Interviewer: A tyrosine in a target loop stands out at this site, touched by both antibody chains. The target is a methyltransferase type 11 domain-containing protein from Caldiarchaeum subterraneum.

Target sequence: MRKNVDDVAYLDYDTLSEGYDELYGDEQRAKHHHAVDRVREPVSRVCDAGCGTALFLETIRSRLGPVDYVGFDTAANMLAKAASRADAYTHLVQADANHMPFRCKVFSHLFCLTVIHHLNPQQFIREAHRTTTTKIIISQHKRLTPRLTGHPAEENETVDEIITIKPEPL

Starting antibody Fv: VH: QVQLVQSGAEVKKPGSSVKVSCKASGGSFSNRPISWVRQAPGQGLEWMGGILPVIDVTNYAQKFQGRVTITADESTSTAYMELSSLRSEDTAVYYCARSGPDTYGLAFWGQGTLVTVSS VL: DIQMTQSPSSLSASVGDRVTITCRASQSIMYLLNWYQQKPGKAPKLLIYAADNLQSGVPSRFSGSGSGTDFTLTISSLQPEDFATYYCQQILGQDITFGQGTKVEIK

The two are predicted to dock like this:
Amino acid sequence: MRKNVDDVAYLDYDTLSEGYDELYGDEQRAKHHHAVDRVREPVSRVCDAGCGTALFLETIRSRLGPVDYVGFDTAANMLAKAASRADAYTHLVQADANHMPFRCKVFSHLFCLTVIHHLNPQQFIREAHRTTTTKIIISQHKRLTPRLTGHPAEENETVDEIITIKPEPL
Amino acid sequence: QVQLVQSGAEVKKPGSSVKVSCKASGGSFSNRPISWVRQAPGQGLEWMGGILPVIDVTNYAQKFQGRVTITADESTSTAYMELSSLRSEDTAVYYCARSGPDTYGLAFWGQGTLVTVSS
Amino acid sequence: DIQMTQSPSSLSASVGDRVTITCRASQSIMYLLNWYQQKPGKAPKLLIYAADNLQSGVPSRFSGSGSGTDFTLTISSLQPEDFATYYCQQILGQDITFGQGTKVEIK
């Protein structure tokens, strides 16, 4: 199915949920590979904050194998489409990244991929520190606001930059 | 290392419910998903659903949506599967199973619980 | 919903024979396929995970291959203890599904 990339700019995010993977997939996969390239430590459980249709799961399975993947998003229609990708090690939750419904230190790695401009960055990062033991990986658009500041960022060929943070102990 | 011990066989009437328990030992109960799989006599394996106890998130197979409830009690390291509105075709052995830390597959299985539904 | 079709449904073979069981998915599942062995009266036992990875403690005569839609379990030299039913399992789709099983009988 060929996408009409130039026409996508007028459609709102909720309306695009059914065609999203076809229209944005290659760009998102490049960002996903860059994010997973930041993983150097053993992975036990990953969190995909703002997972959308869970396209990132494809990369997690191919690069990291059968780790437990927890994806959450506020958008019910995105999670409905994400469910078609779910397996026995995929756990989908409707939730707000600023107030995560998880215990402290339950994820080894947390990813926030092209989502932070929809969030309060300071509330999000406090929750990411609270829930994550090993590494927080944020891919954020170089031009969109709000965004996380005060951290070194690595650029790549995509429109995003990557911030990697070691979570503070409790 | 991981052991899963299930509750004993049950005989039920149509229209009733059954609740099967699965007690885990020899490893962390909460940190890996626990699945429920059934097998009718002479038939194949059928996944019913599962739970990841540490975040209390369940997934159910569409066939069982609305009839099955899977729960976990971390204080006793026990998972439960309850199937309601029982019919004769629900007669089966019900297994709990758990994946290993580094595998996609269900590496650890309970001994199975025979549930017989007869009028 | 992803359907898994195993072939054959049953077979008889002699000790020492090479046995091949196939599993076909209704759509691509990449490498997300497991194989299980089940002996009568026992719970299933994981043999192969992620298409071609041998589970710890499983004899090396068992191997798996394939990706996408077509997968194969091979027993290179059948032993008496390999009398069992074998199931494939896909783990990509929302509903995890098993193949219908292949019964292997020893002559």

How should we read what follows?

Designer: The structures and effects are plausible model predictions, unverified by experiment. That tyrosine is Tyr89. Target residues have no prefix, H: and L: mark the heavy and light chains, and numbering is sequential along each. Every candidate is compared with the baseline, the best design so far.

Interviewer: Does swapping H:tyrosine 104 to phenylalanine, in CDR-H3, weaken the interaction?

Designer: No, it is predicted to tighten, and this becomes the baseline. The ring still rests against Gly65, Pro66 and Tyr89, keeps its backbone hydrogen bond to Tyr89, and now reaches Arg61. The hydroxyl appears dispensable.

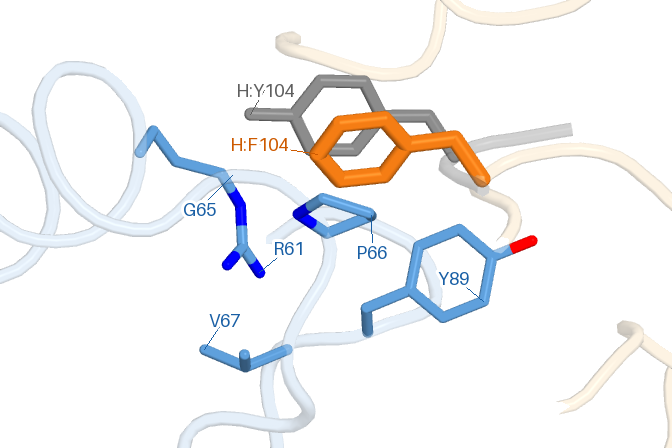
H:tyrosine 104 to phenylalanine near Arg61, Pro66 and Tyr89, with the old side chain gray, the new orange and target residues blue. Only one of the repeated predictions is pictured each time, with dashes for its possible hydrogen bonds; the text counts only contacts that most of the models share.

Interviewer: Imagine H:valine 57 to threonine, L:asparagine 53 to lysine and L:glutamine 94 to lysine. How does affinity compare?

Designer: Predicted affinity is higher, so all three carry forward. In CDR-H2, threonine keeps valine's shape and packing on His91 while adding a hydrogen bond to it. In CDR-L3, L:Lys94 bonds to Ala83's backbone, replacing a backbone bond with Ala86. L:53 makes no lasting contact either way. No swap can take sole credit.

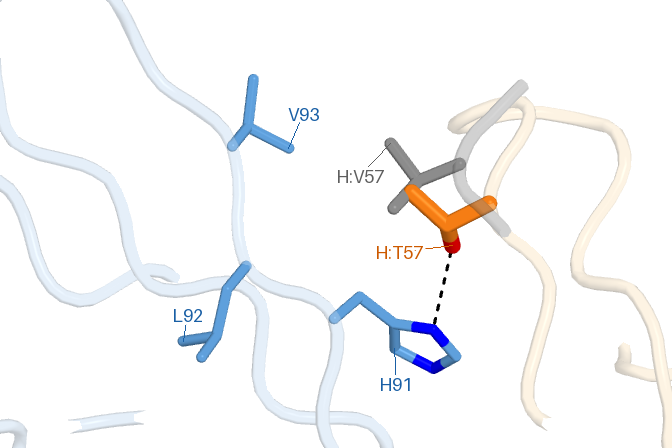
H:valine 57 to threonine beside His91 and Val93.

Interviewer: What do H:asparagine 31 to proline and H:isoleucine 55 to leucine do to affinity?

Designer: They reduce it sharply in the prediction, leaving no reliable pose. H:Asn31 in CDR-H1 bonds to Arg45 through its backbone, which proline would constrain. H:Ile55 in CDR-H2 fits against hydrophobic Val70, Phe102 and Phe107, where leucine branches differently. Either could be responsible.

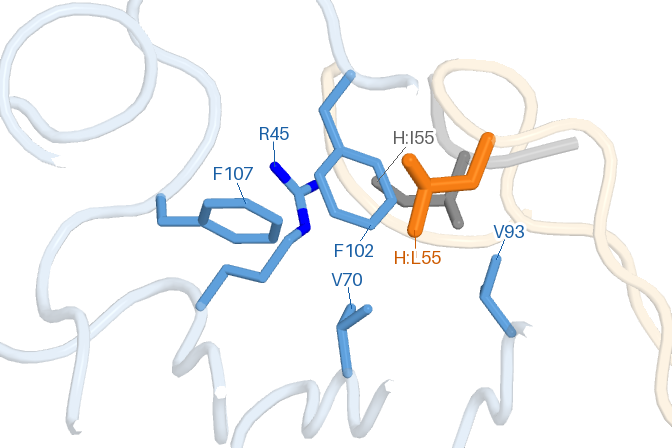
H:isoleucine 55 to leucine near Val70, Phe102 and Phe107.

Interviewer: True or false: H:serine 30 to valine with L:isoleucine 91 to arginine boosts affinity.

Designer: False; modelled affinity drops steeply. H:30 only grazes Arg103 either way. L:Arg91, in CDR-L3, still packs on Pro66 and Tyr89 and adds a bond to Pro66's backbone. Burying a charge between those rings may cost more than that bond returns.

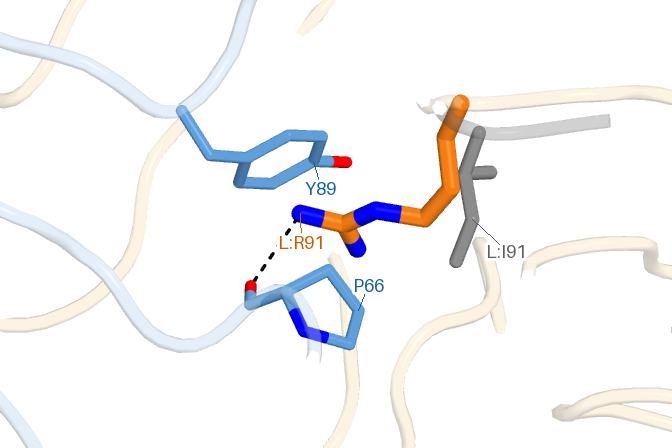
L:isoleucine 91 to arginine beside Pro66 and Tyr89.

Interviewer: Do H:phenylalanine 104 to glutamine and L:leucine 92 to isoleucine weaken the interaction?

Designer: No, it is essentially unaffected in the model, and the baseline stands. Glutamine still covers Pro66, suggesting a ring isn't essential there. L:92 just brushes Asp87 in both forms.

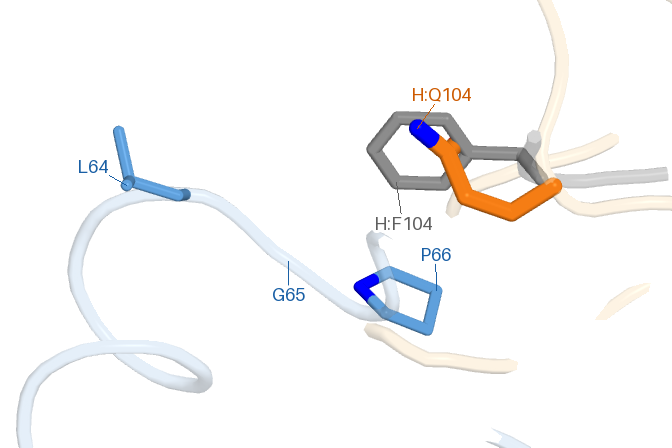
H:phenylalanine 104 to glutamine near Gly65 and Pro66.

Interviewer: Picture H:proline 33 to alanine, L:lysine 94 to aspartate and L:isoleucine 96 to valine. How does that compare?

Designer: Expected affinity is far lower, and the model cannot place the antibody with confidence. Two swaps shrink side chains that pack: H:Pro33 on Asp68 and L:Ile96 on Ala88. Aspartate also cannot donate a hydrogen bond to Ala83's backbone as lysine can. Their shares are unknown.

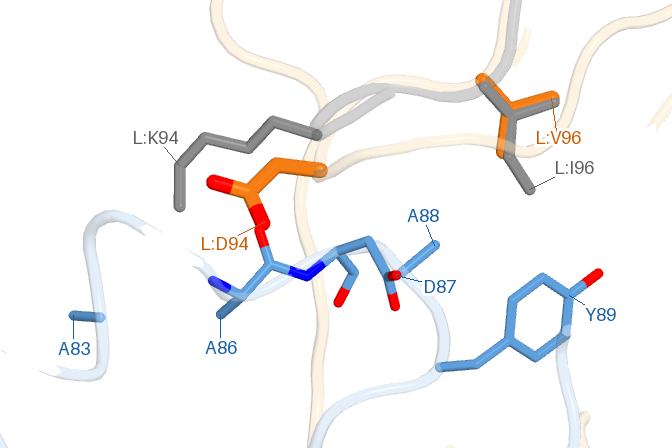
L:lysine 94 to aspartate and L:isoleucine 96 to valine near Ala83 and Ala88, with the variant laid onto the earlier pose.

Interviewer: What happens to affinity with H:serine 30 to glutamate and L:glycine 93 to asparagine?

Designer: The prediction has it falling. Glutamate forms no salt bridge with nearby Arg103, and asparagine merely skims Ala86 through Ala88. Meanwhile, H:Asn59 and L:Lys94 lose their bonds to the backbones of Ala88 and Ala83, and L:Met30 leaves Ser62. Perhaps CDR-L3 needs glycine's flexibility.

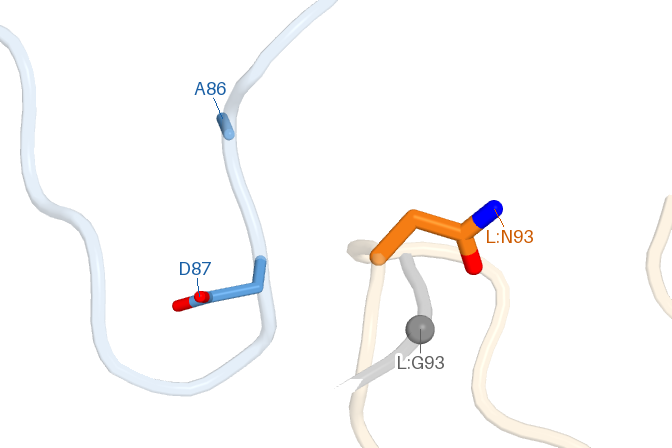
L:glycine 93 to asparagine beside Ala86 and Asp87.

Interviewer: True or false: H:leucine 106 to phenylalanine, in CDR-H3, raises affinity.

Designer: True, predicted affinity goes up, giving a new baseline. Leucine has no consistent target contact, while phenylalanine just reaches Tyr89. That explains little, though the larger ring may also brace the antibody's loop.

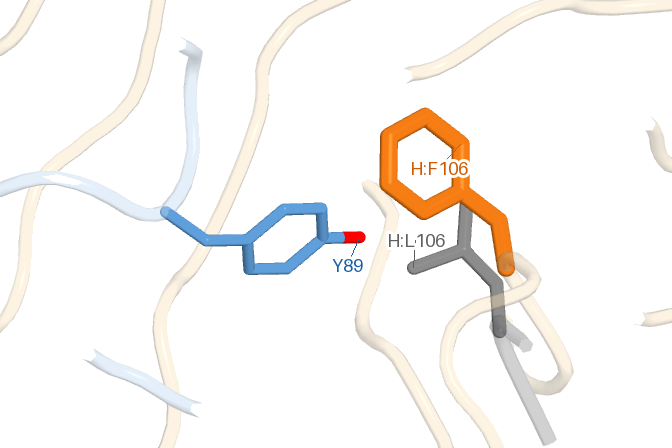
H:leucine 106 to phenylalanine near Tyr89.

Interviewer: Does L:isoleucine 96 to leucine, in CDR-L3, weaken the interaction?

Designer: Yes, it weakens in the model. Both residues pack on Ala88, so the contacts don't show why. Isoleucine's shape may simply fit that small side chain more closely.

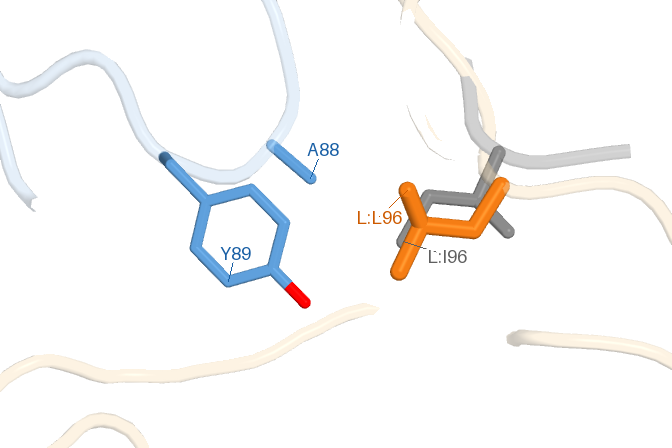
L:isoleucine 96 to leucine beside Ala88 and Tyr89.

Interviewer: Suppose we combine H:proline 53 to leucine, L:isoleucine 91 to lysine and L:isoleucine 96 to methionine. Where does affinity land?

Designer: Far lower by prediction, with no dependable pose. H:Pro53 hardly meets Arg103 but may shape CDR-H2. Lysine puts a charge where isoleucine meets Pro66 and Tyr89, echoing the arginine candidate, and methionine brings a floppier chain to Ala88. Any of these could contribute.

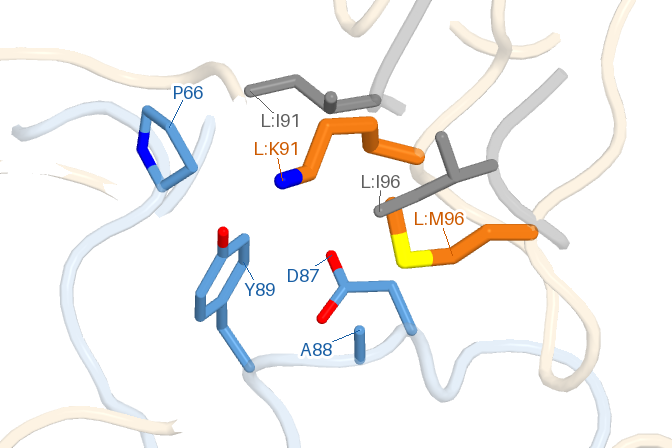
L:isoleucine 91 to lysine and L:isoleucine 96 to methionine near Pro66, Ala88 and Tyr89.

Interviewer: What do H:asparagine 31 to lysine and H:phenylalanine 104 to tyrosine do to affinity?

Designer: They leave computed affinity about level, so neither is kept. The backbone bonds to Arg45 and Tyr89 persist, as does packing on Pro66. Phenylalanine's earlier advantage doesn't show in this pairing.

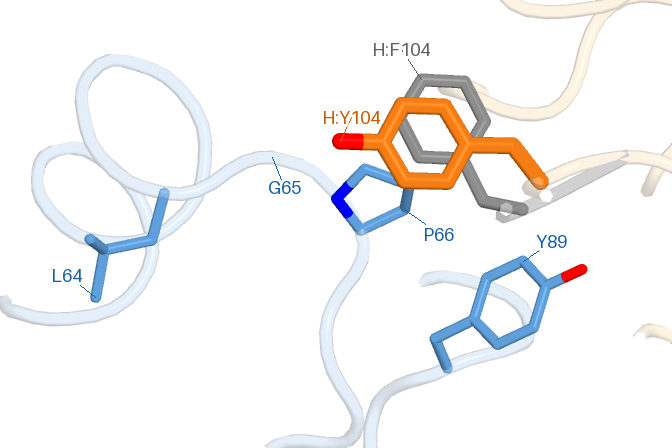
H:phenylalanine 104 to tyrosine near Pro66 and Tyr89.

Interviewer: True or false: H:asparagine 31 to glutamate with H:valine 54 to isoleucine improves affinity.

Designer: True, modelled affinity rises, and both join the baseline. Glutamate keeps the backbone bond to Arg45 and adds a salt bridge with it. In CDR-H2, the longer isoleucine retains Arg103 and Val106 and also reaches Arg45. Either or both may help.

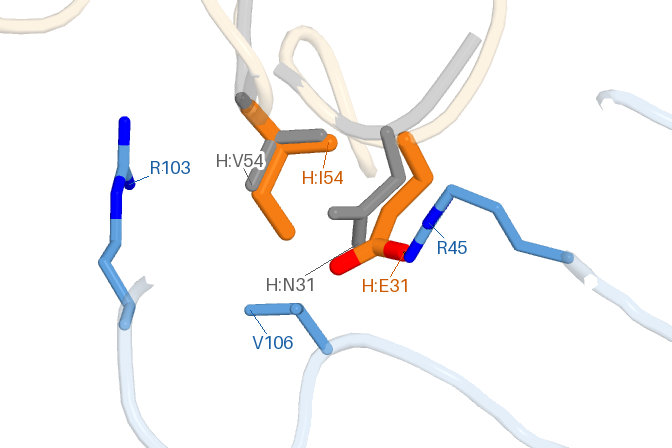
H:valine 54 to isoleucine and H:asparagine 31 to glutamate near Arg45, Arg103 and Val106.

Interviewer: Do H:arginine 32 to methionine, H:proline 53 to valine and L:tyrosine 31 to phenylalanine weaken the interaction?

Designer: Yes, severely, according to the prediction. Neutral methionine forfeits CDR-H1's salt bridge with Asp68. Its neighbours suffer too: H:Glu31 loses its bridge to Arg45, and H:Pro33 leaves Tyr89. The other swaps alter only glancing contacts, near Arg103 and Gly65, so losing arginine is the leading suspect, though unproven.

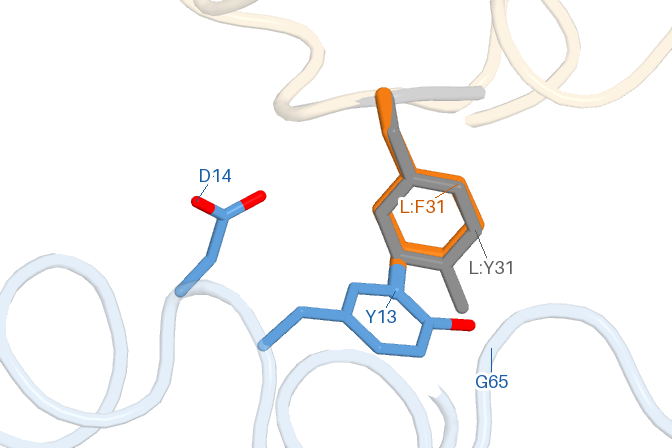
L:tyrosine 31 to phenylalanine near Tyr13, Asp14 and Gly65, with the old binder laid onto the new pose.

Interviewer: Imagine H:proline 33 to valine plus H:aspartate 102 to glycine. How does affinity compare?

Designer: Predicted affinity is comparable, and the baseline stays. Valine keeps Tyr89 but loses Asp68, while H:102 in CDR-H3 has no stable contact either way. L:Ile91 leaves Tyr89, but L:Tyr31 bonds to Gly65's backbone and L:Leu92 meets Arg61, possibly compensating.

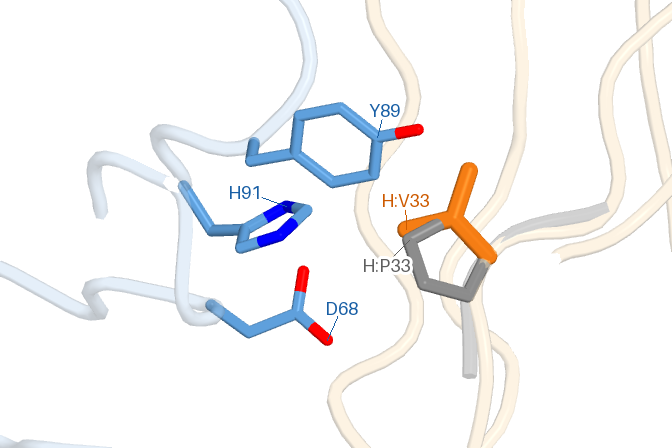
H:proline 33 to valine near Asp68, Tyr89 and His91.

Interviewer: What does H:phenylalanine 106 to valine do to affinity?

Designer: It reduces predicted affinity. The light touch on Tyr89 disappears, although H:Phe104 gains a backbone bond to that residue. With both leucine and valine trailing phenylalanine, bulk or aromaticity seems useful here.

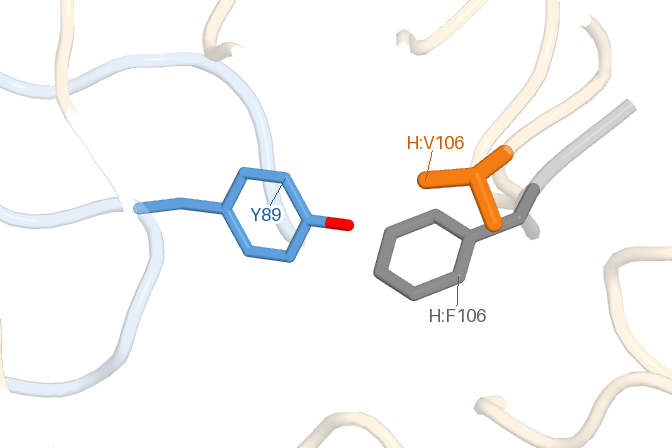
H:phenylalanine 106 to valine near Tyr89.

Interviewer: True or false: on the current baseline, L:isoleucine 96 to leucine boosts affinity.

Designer: False; computed affinity goes down again. Leucine still meets Ala88, but L:Ile91 loses its packing on Tyr89, hinting that this position helps seat its neighbours.

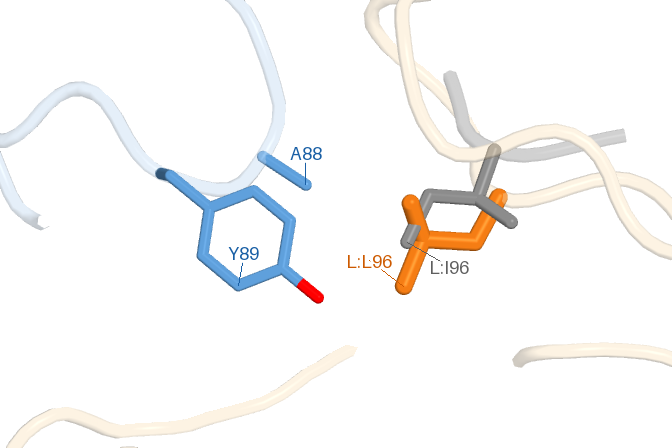
L:isoleucine 96 to leucine on the updated baseline, beside Ala88 and Tyr89.

Interviewer: Does H:leucine 52 to isoleucine, in CDR-H2, weaken the interaction?

Designer: Yes, drastically in the model, which finds no convincing pose. Leucine lies against Asp68 and His91. Moving its branch closer to the backbone may spoil that fit or distort the loop.

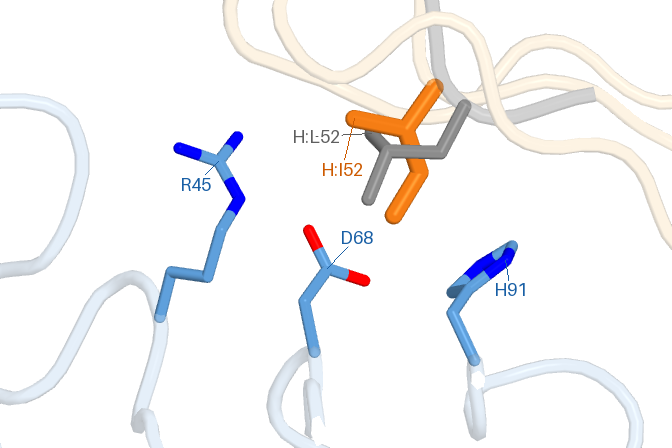
H:leucine 52 to isoleucine near Arg45, Asp68 and His91.

Interviewer: Which design comes out best?

Designer: The one carrying H:Glu31, H:Ile54, H:Thr57, H:Phe104, H:Phe106, L:Lys53 and L:Lys94. It is predicted to bind far better than the start, with a confidently modelled interface.

Final sequence: VH: QVQLVQSGAEVKKPGSSVKVSCKASGGSFSERPISWVRQAPGQGLEWMGGILPIIDTTNYAQKFQGRVTITADESTSTAYMELSSLRSEDTAVYYCARSGPDTFGFAFWGQGTLVTVSS VL: DIQMTQSPSSLSASVGDRVTITCRASQSIMYLLNWYQQKPGKAPKLLIYAADKLQSGVPSRFSGSGSGTDFTLTISSLQPEDFATYYCQQILGKDITFGQGTKVEIK

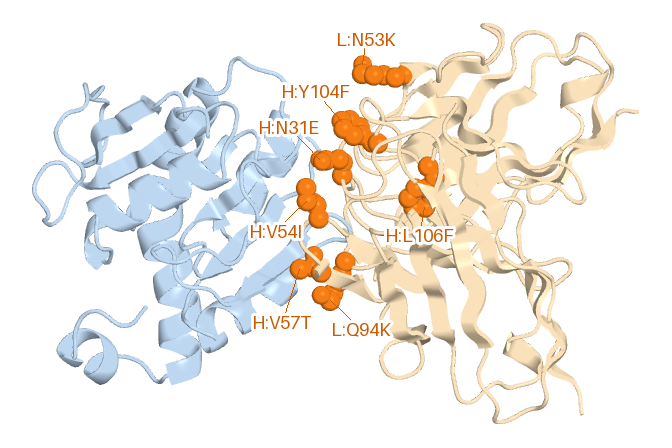
The final complex, with the target pale blue, the binder pale orange and side chains that differ from the start as orange spheres.

Interviewer: So what does this target want from a binder?

Designer: The predictions favor closely fitted hydrophobic side chains: H:Leu52 against Asp68 and His91, H:Ile54 at Val106, H:Ile55 at Val70, Phe102 and Phe107, L:Ile91 at Pro66 and Tyr89, and L:Ile96 at Ala88. They also favor an aromatic ring at H:106, while H:104 is more forgiving.

Around that packing, the favored design pairs opposite charges: H:Glu31 with Arg45, H:Arg32 with Asp68, and framework H:Glu74 with Arg103. H:Thr57 hydrogen-bonds to His91, and H:Asn59 and L:Lys94 to the target's backbone.

The clearest things to avoid are exchanging leucine and isoleucine at H:52 or L:96, and shrinking H:106. On evidence from combined swaps only, the predictions also discourage a positive charge at L:91, removing H:Arg32, and adding or removing loop prolines at H:31 and H:53.